Q: How does a small helical binder hold on to a surface where aromatic and other nonpolar side chains lie among acids and bases? It has to cover the greasy parts without leaving charges stranded away from water. The target here is an IS110 family transposase from Prevotellaceae, possibly a single domain of it, and the design is a 78-residue minibinder.

Target: MRNDVTIYVGIDFSKEKFNVCLLMEQGVMGESEFSNSKTGYLKLTKWVKNTSELGRSFDSSLVLFCGEHTGTCSIGLCEYIYAKGMKIWLESALKIKYGLGLKRIKDDKADAEMIAYYAKRFYEPGSCALFEPDSADLKT

Starting binder: SNRPATEEEVRRARAYAEALIRGAESGDLQSLLTRENLALLDNRELFLIVFQPLRRRGRSSPRVRQAFREVFLARLQQ

Backbone model:
Amino acid sequence: MRNDVTIYVGIDFSKEKFNVCLLMEQGVMGESEFSNSKTGYLKLTKWVKNTSELGRSFDSSLVLFCGEHTGTCSIGLCEYIYAKGMKIWLESALKIKYGLGLKRIKDDKADAEMIAYYAKRFYEPGSCALFEPDSADLKT
Amino acid sequence: SNRPATEEEVRRARAYAEALIRGAESGDLQSLLTRENLALLDNRELFLIVFQPLRRRGRSSPRVRQAFREVFLARLQQ
């Protein structure tokens, strides 16, 4: 399976918003923050296209989002991304199970830049579990 | 690789992160960029164990912030 992805977007989910970092071959192209709402999802996808600087060469298939599996607070964003034809990889291993008991490393400002580098380093088509709606939801 | 890290590898990755922070702040980072140490970054869990402390400390230390990027680039060039 070929890897068409050239735009890696790290997502750090927090309560009612999320932070993102867009990484391409030339490096970090931008960082931003959006509300966890349909308005925020729209702004995010416009921001991805603009920040990639690809203009007419932009295509949704070039985009992979990566974030930590966080239960239900990410579902709306993930469904929006999926509906736009972009890929999203929710990686459960992003939390360090041996993280510091003294101070939470994920003081939540979870490092969208680090997640973007992680995605670019470890993403492999066909071997990473991309988000898809539940099979029951797919059969409506 | 996506294999589970052993407890020994986790301890090595934590020690490496601490060594990288000290080396960045003392100006002796280059001696820590060995093939054996950089190989820790091939495992997903160990990668995060090394980088999270560096990223966190880099918020208040320009030298550590630069070291984070140097380690990442050194691994890519191998």

A: The structures and every verdict on binding here come from computation, with no experimental data behind them. Each variant is made from the reference, meaning the best design so far, and compared with it.

Q: Binder R44, on helix 3, lies against target W89, Y118 and F122 and forms a salt bridge with target E91. Assume R44E is introduced. Is binding predicted to drop?

A: Yes, it is predicted to drop steeply, leaving no reliable bound structure. Glutamate would face E91 with a like charge, and it probably covers less of the aromatic rings than the longer arginine does.

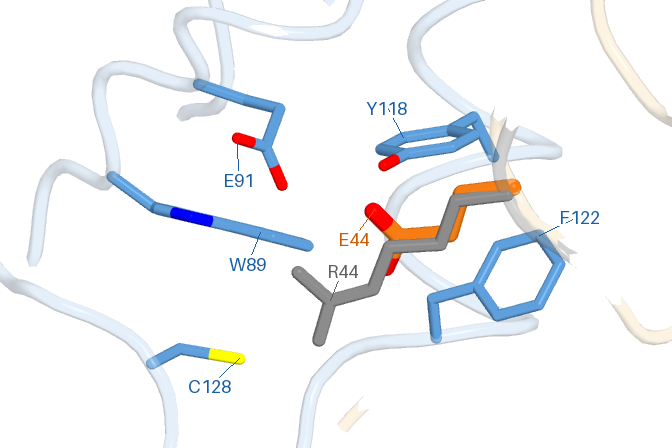
R44E is overlaid on the reference pose near target W89, E91, Y118 and F122, with the old side chain gray, the new one orange and target residues blue. Throughout, dashed lines are the polar contacts of just the one model drawn; the text follows the consensus of the predictions, so the two can differ.

Q: In the binder, E7 and E45 make no lasting target contact, while L41 grazes target R121 and F122. Does E7V/L41K/E45W bind less well than the reference?

A: Yes, far less well in the prediction, and its placement becomes uncertain. Lysine might repel target R121, or tryptophan might crowd the interface, but the three effects cannot be separated.

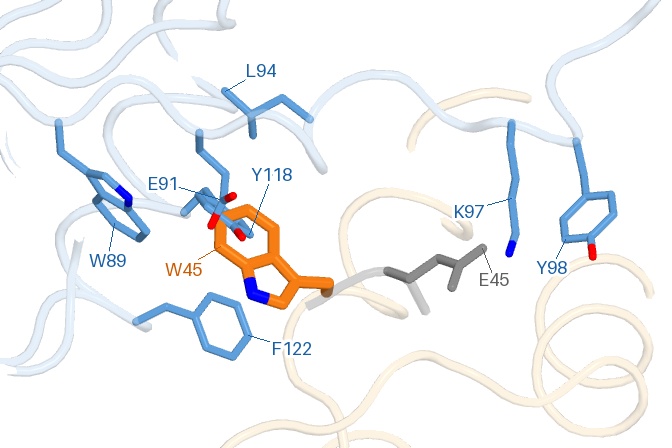
E45W is overlaid on the reference pose near target W89, E91, L94, K97 and Y98.

Q: Binder F47, on helix 3, rests against target Y118 and F122. With F47L, is binding tightened or loosened?

A: Greatly loosened, by the look of the prediction, which settles on no dependable complex. Leucine is still hydrophobic, so greasiness alone seems insufficient. The two target rings probably need the size and flat face of phenylalanine.

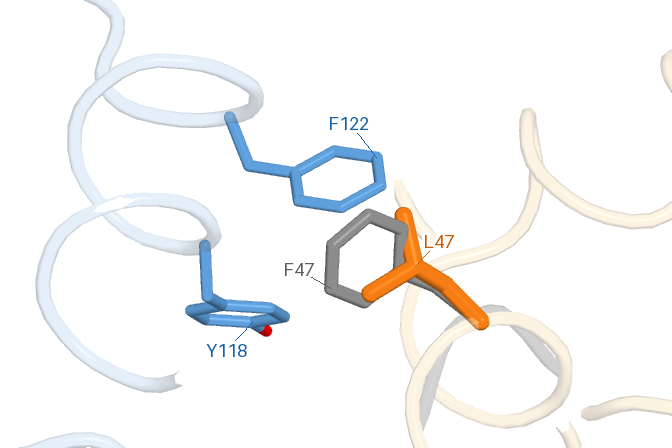
F47L is overlaid on the reference pose beside target Y118 and F122.

Q: F47V/F51N/R56L changes that same ring, along with binder F51, which contacts target M114, and binder R56, which skims target I105. Does it make the binder stick better?

A: No, predicted binding is much worse, with no convincing docked position. Replacing two rings with a small branched side chain and a polar amide probably strips away nonpolar packing, though each substitution's share is unknown.

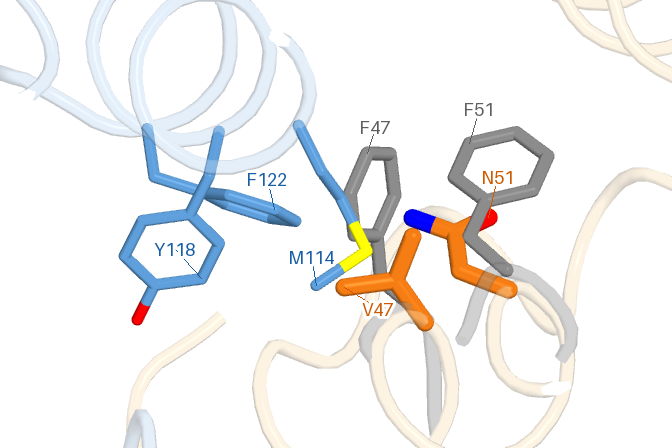
F47V and F51N are overlaid on the reference pose near target M114, Y118 and F122.

Q: Binder V10 sits on helix 1, without a consistent target contact. After V10S, how well does the design bind?

A: Probably about as well as before, according to the model. Serine also stays clear of the target, which may explain the tolerance. Binder L48 loses its contact with target I96 at no evident cost, and the starting design remains the reference.

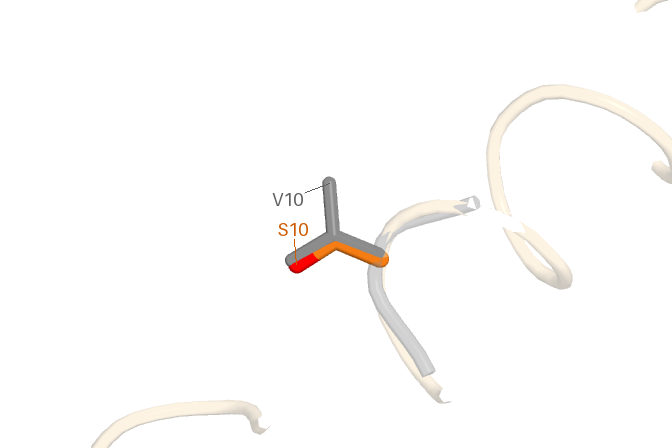
V10S is shown with the old binder overlaid on the new pose and no target residue close enough to draw.

Q: Binder L48 nestles among target L94, I96, M114 and Y118, next to the aromatic patch that binder R44 and F47 cover. Is R44M/F47A/L48Q deleterious to binding?

A: Yes, it is predicted to be severely deleterious, and no trustworthy complex emerges. It removes the charge that pairs with target E91, deletes a ring and puts an amide in nonpolar surroundings. Any of these could contribute.

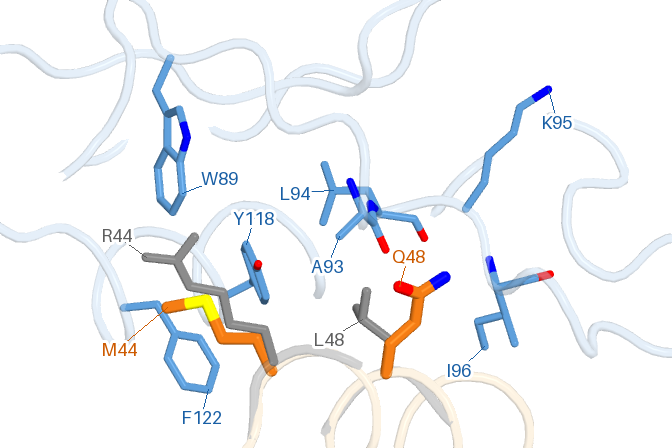
L48Q and R44M are overlaid on the reference pose near target W89, L94, I96, Y118 and F122.

Q: Binder R55 forms salt bridges with target D111 and E113, R56 skims target I105, and F68, on helix 4, leans on target Y117. Assume R55H/R56E/F68M is introduced. Is binding predicted to drop?

A: No, it is predicted to rise, and this becomes the reference. H55 hydrogen-bonds to target D111 and contacts target M114, E56 brushes target I105 and D107, and M68 stays against target Y117. Binder L48 loses touch with target M114. The salt bridges from position 55 appear dispensable, but the contacts do not clearly explain the gain.

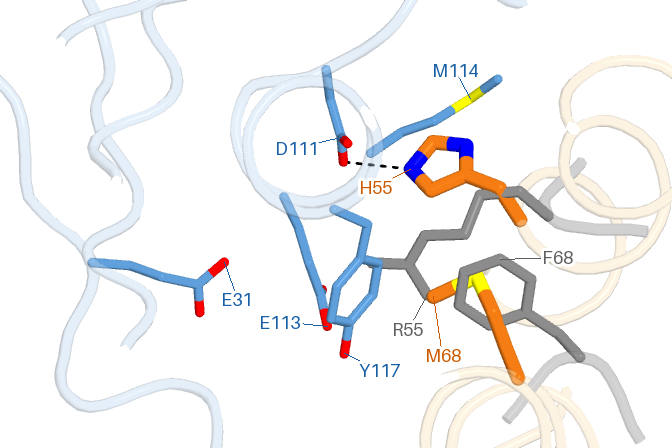
R55H and F68M are shown with target E31, D111, E113, M114 and Y117.

Q: Binder D42 pairs with target R121, I49 touches target L100, and R69 pairs with target E113. Does D42W/I49Y/R69H bind less well than the reference?

A: Yes, computed binding is far weaker, and the binder cannot be placed with confidence. Two salt bridges are given up while two bulky rings arrive, so lost attraction and crowding are both plausible causes.

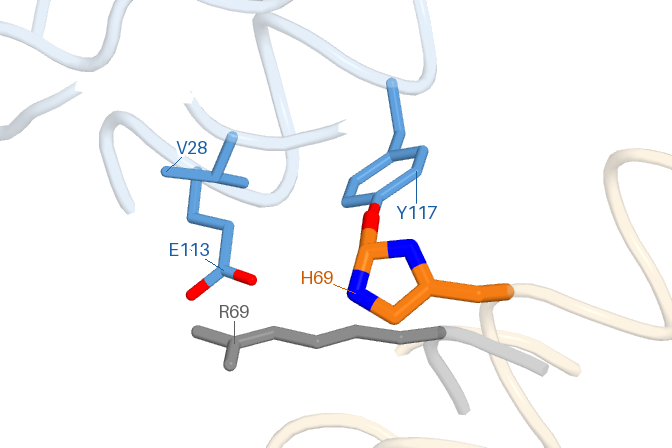
R69H is shown with target V28, E113 and Y117.

Q: Binder R75, on helix 4, sits close to another positive residue, target R121. With R75A, is binding tightened or loosened?

A: Tightened, going by the prediction, and the substitution is carried forward. Alanine makes no persistent target contact, so the likely benefit is relief from repulsion. A side chain can be worth removing even when nothing takes over its space.

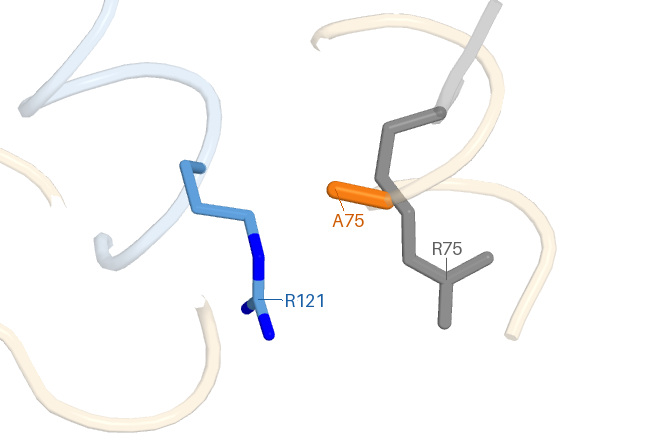
R75A is shown beside target R121.

Q: The neighboring binder residue, L76, only grazes target K120 and R121. Does L76E make the binder stick better?

A: Yes, it improves predicted binding and joins the reference. E76 forms salt bridges with both basic residues, and the backbone of binder A75 gains a hydrogen bond to target R121. A carboxylate seems to suit this positive patch as leucine cannot.

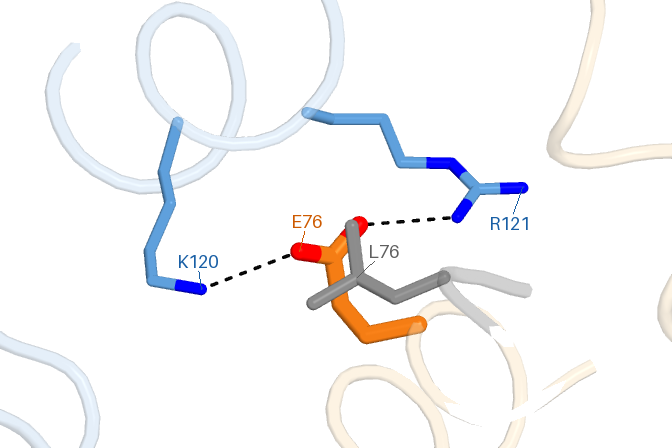
L76E is shown with target K120 and R121.

Q: Binder M68 now lies against target E113 and Y117. After M68R, how well does the design bind?

A: Less well than before, the model suggests, so methionine stays. R68 forms a salt bridge with target E113, but the packing against Y117 goes, and binder R65 loses its bridges to target E31 and E113. The two arginines may compete for one acidic patch, making the new pair a poor trade.

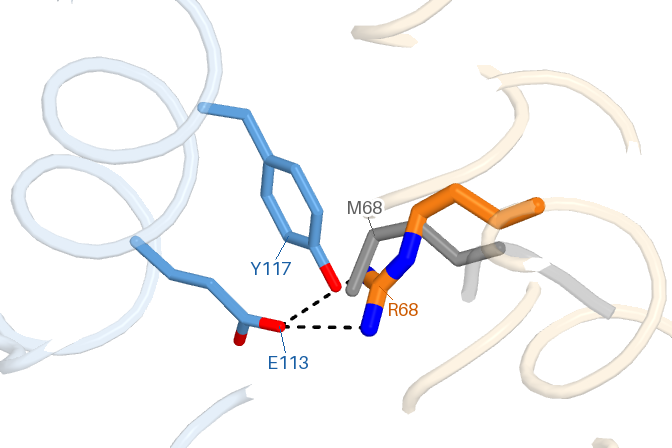
M68R is shown with target E113 and Y117.

Q: Binder H55 hydrogen-bonds to target D111 and touches target M114, while R69 now hydrogen-bonds to the backbone of target Q26. Is H55A/R69S deleterious?

A: No, it is predicted to be advantageous, and both substitutions are kept. A55 fits against target A110, and S69 just reaches target Y117. Nearby, binder L48 regains target M114, F51 shifts from target M114 to Y117, and R59 swaps target D111 for E31 as a salt-bridge partner. Smaller side chains may let the helices settle better, though neither substitution can be credited alone.

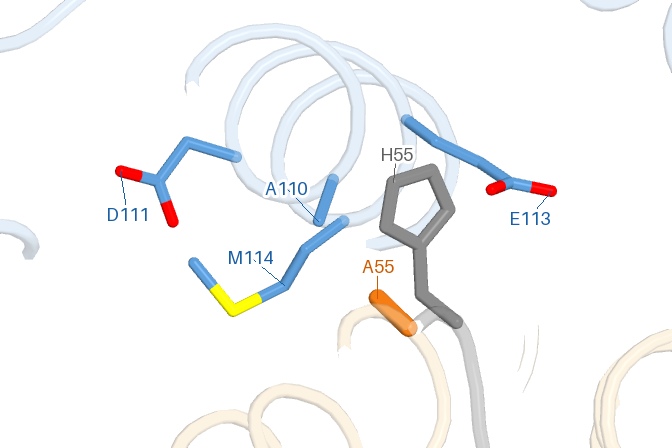
H55A is shown with target A110, D111, E113 and M114.

Q: On binder helix 4, M68 contacts target E113 and Y117, F72 covers target Y117, K120 and R121, and E76 pairs with those last two. Assume M68R/F72Y/E76D is introduced. Is binding predicted to drop?

A: Yes, it is predicted to drop sharply. R68 pairs with target E113 and hydrogen-bonds to target Y117, and Y72 keeps its packing while bonding to the backbone of target R121. However, D76 scarcely reaches that arginine, binder R65 again loses both bridges, and binder A75 loses its hydrogen bond. The shorter acid and the competing arginine plausibly outweigh the added bonds.

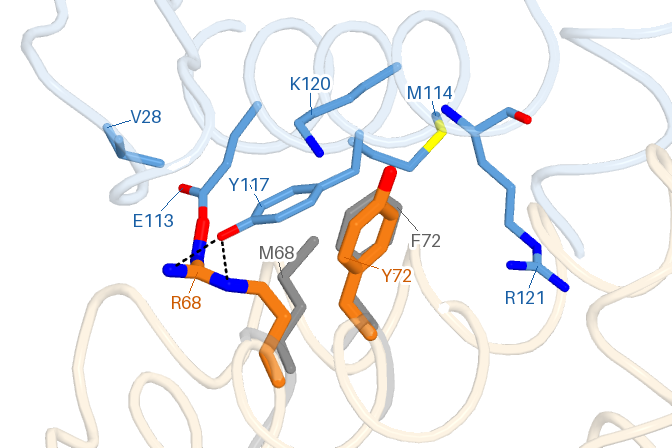
F72Y and M68R are shown with target E113, Y117, K120 and R121.

Q: Binder R59 forms salt bridges with target E31 and E113 and lies along target D107, K109 and A110. D42 still pairs with target R121, and I49 touches target L100. Does D42Y/I49G/R59E bind less well than the reference?

A: Yes, it is expected to bind far less well, and it docks differently. Y42 lands on target L94, I105 and K106, while G49 and E59 have no stable partners. Glutamate may be repelled by the acidic patch, and glycine may loosen helix 3, but neither effect is isolated.

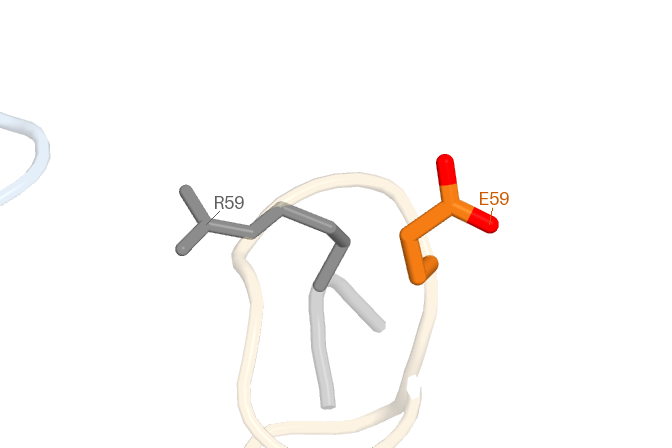
R59E is shown with the old binder overlaid on the new pose and no target residue close enough to draw.

Q: D42E/R59W also alters the binder's salt-bridge partners for target R121, E31 and E113. Is binding tightened or loosened?

A: Seemingly neither, as modelled, so the reference stands. E42 only brushes target R121 and F122. W59 spreads over target E31, K109 and A110 and hydrogen-bonds to target E113, which may make up for the missing salt bridges.

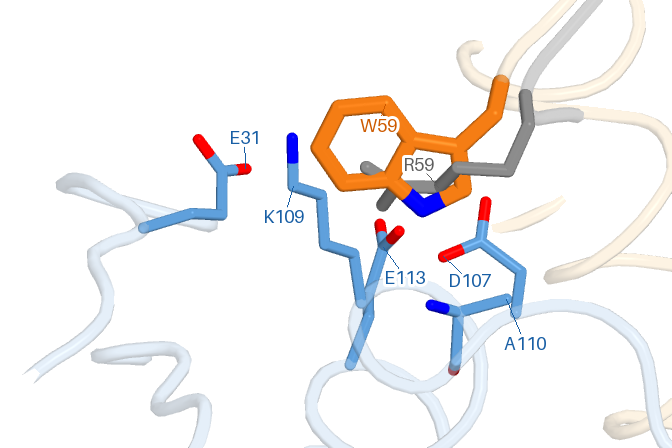
R59W is shown with target E31, D107, K109, A110 and E113.

Q: Binder P53 lies within helix 3 and has no regular contact with the target. Does P53I make the binder stick better?

A: No, predicted binding stays roughly where it is, and proline remains. I53 finds no steady partner either. Binder L41 and A75 lose backbone hydrogen bonds to target R121, R44 leaves target W89, and E76 approaches the like-charged target E25. Replacing proline often helps a helix, but these contacts do not explain the level result.

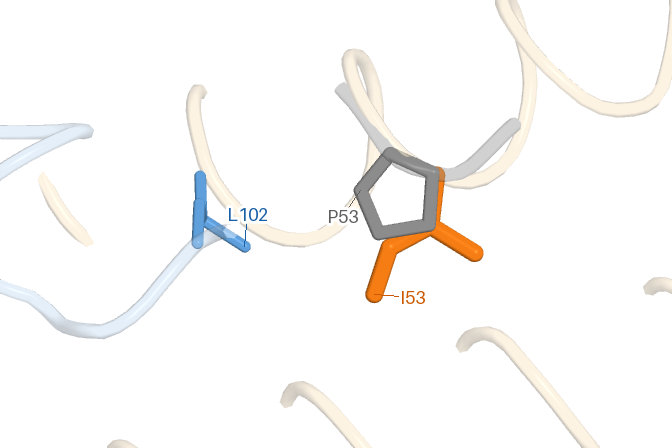
P53I is shown near target L102.

Q: Binder F72 covers target Y117, K120 and R121. After F72I, how well does the design bind?

A: Probably about as well as before, by the prediction, so the reference is unchanged. I72 still contacts target Y117 and R121. Other contacts shift both ways: binder A55 gains target M114, for instance, while binder A75 loses its hydrogen bond. A nonpolar side chain without a ring seems adequate here.

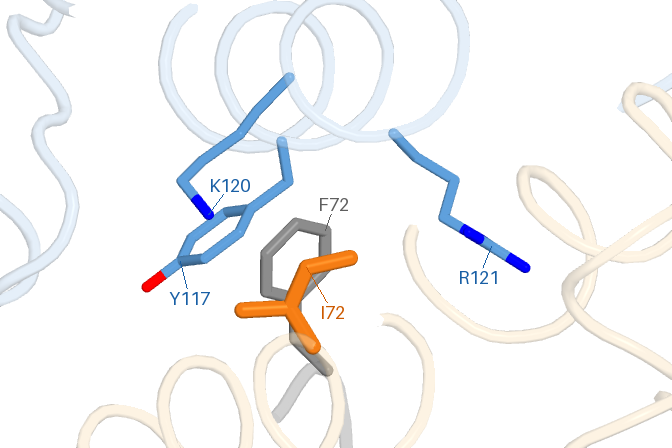
F72I is shown with target Y117, K120 and R121.

Q: Which design ranks best overall?

A: The one carrying R55A/R56E/F68M/R69S/R75A/L76E, which is predicted to bind far better than the start and has a confidently modelled interface.

Final binder: SNRPATEEEVRRARAYAEALIRGAESGDLQSLLTRENLALLDNRELFLIVFQPLAERGRSSPRVRQAMSEVFLAAEQQ

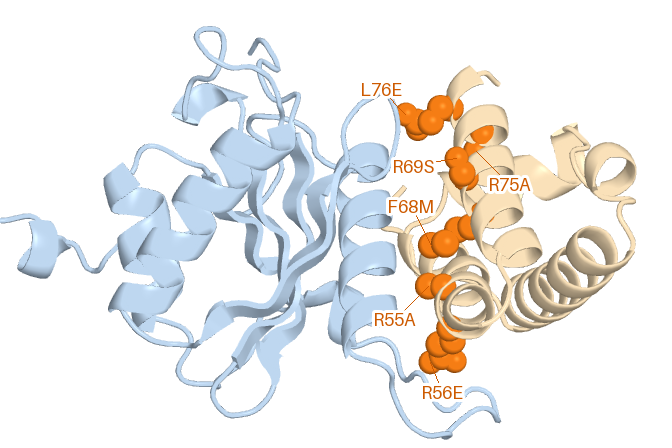
The final complex is shown with the target pale blue, the binder pale orange and the side chains that differ from the start as orange spheres.

Q: What does this target want from a binder?

A: At the center, the predictions favor binder R44, F47 and L48 around target Y118, with the arginine also pairing with target E91. Single substitutions support a ring at 47 and argue against an acid at 44, while the case for a nonpolar residue at 48 rests mainly on its contacts. Binder F51, M68 and F72 cover target Y117, and position 72 accepts isoleucine too.

Around that center, they favor glutamate at 76 reaching target K120 and R121, alanine in place of arginine at 75, and small side chains at 55 and 69, taken together. Binder R59 and R65 meet target E31 and E113, although tryptophan at 59 is tolerated alongside D42E.

They disfavor shrinking F47, putting a like charge beside target E91 or R121, and adding an arginine at 68, where one new salt bridge comes at the expense of two existing ones.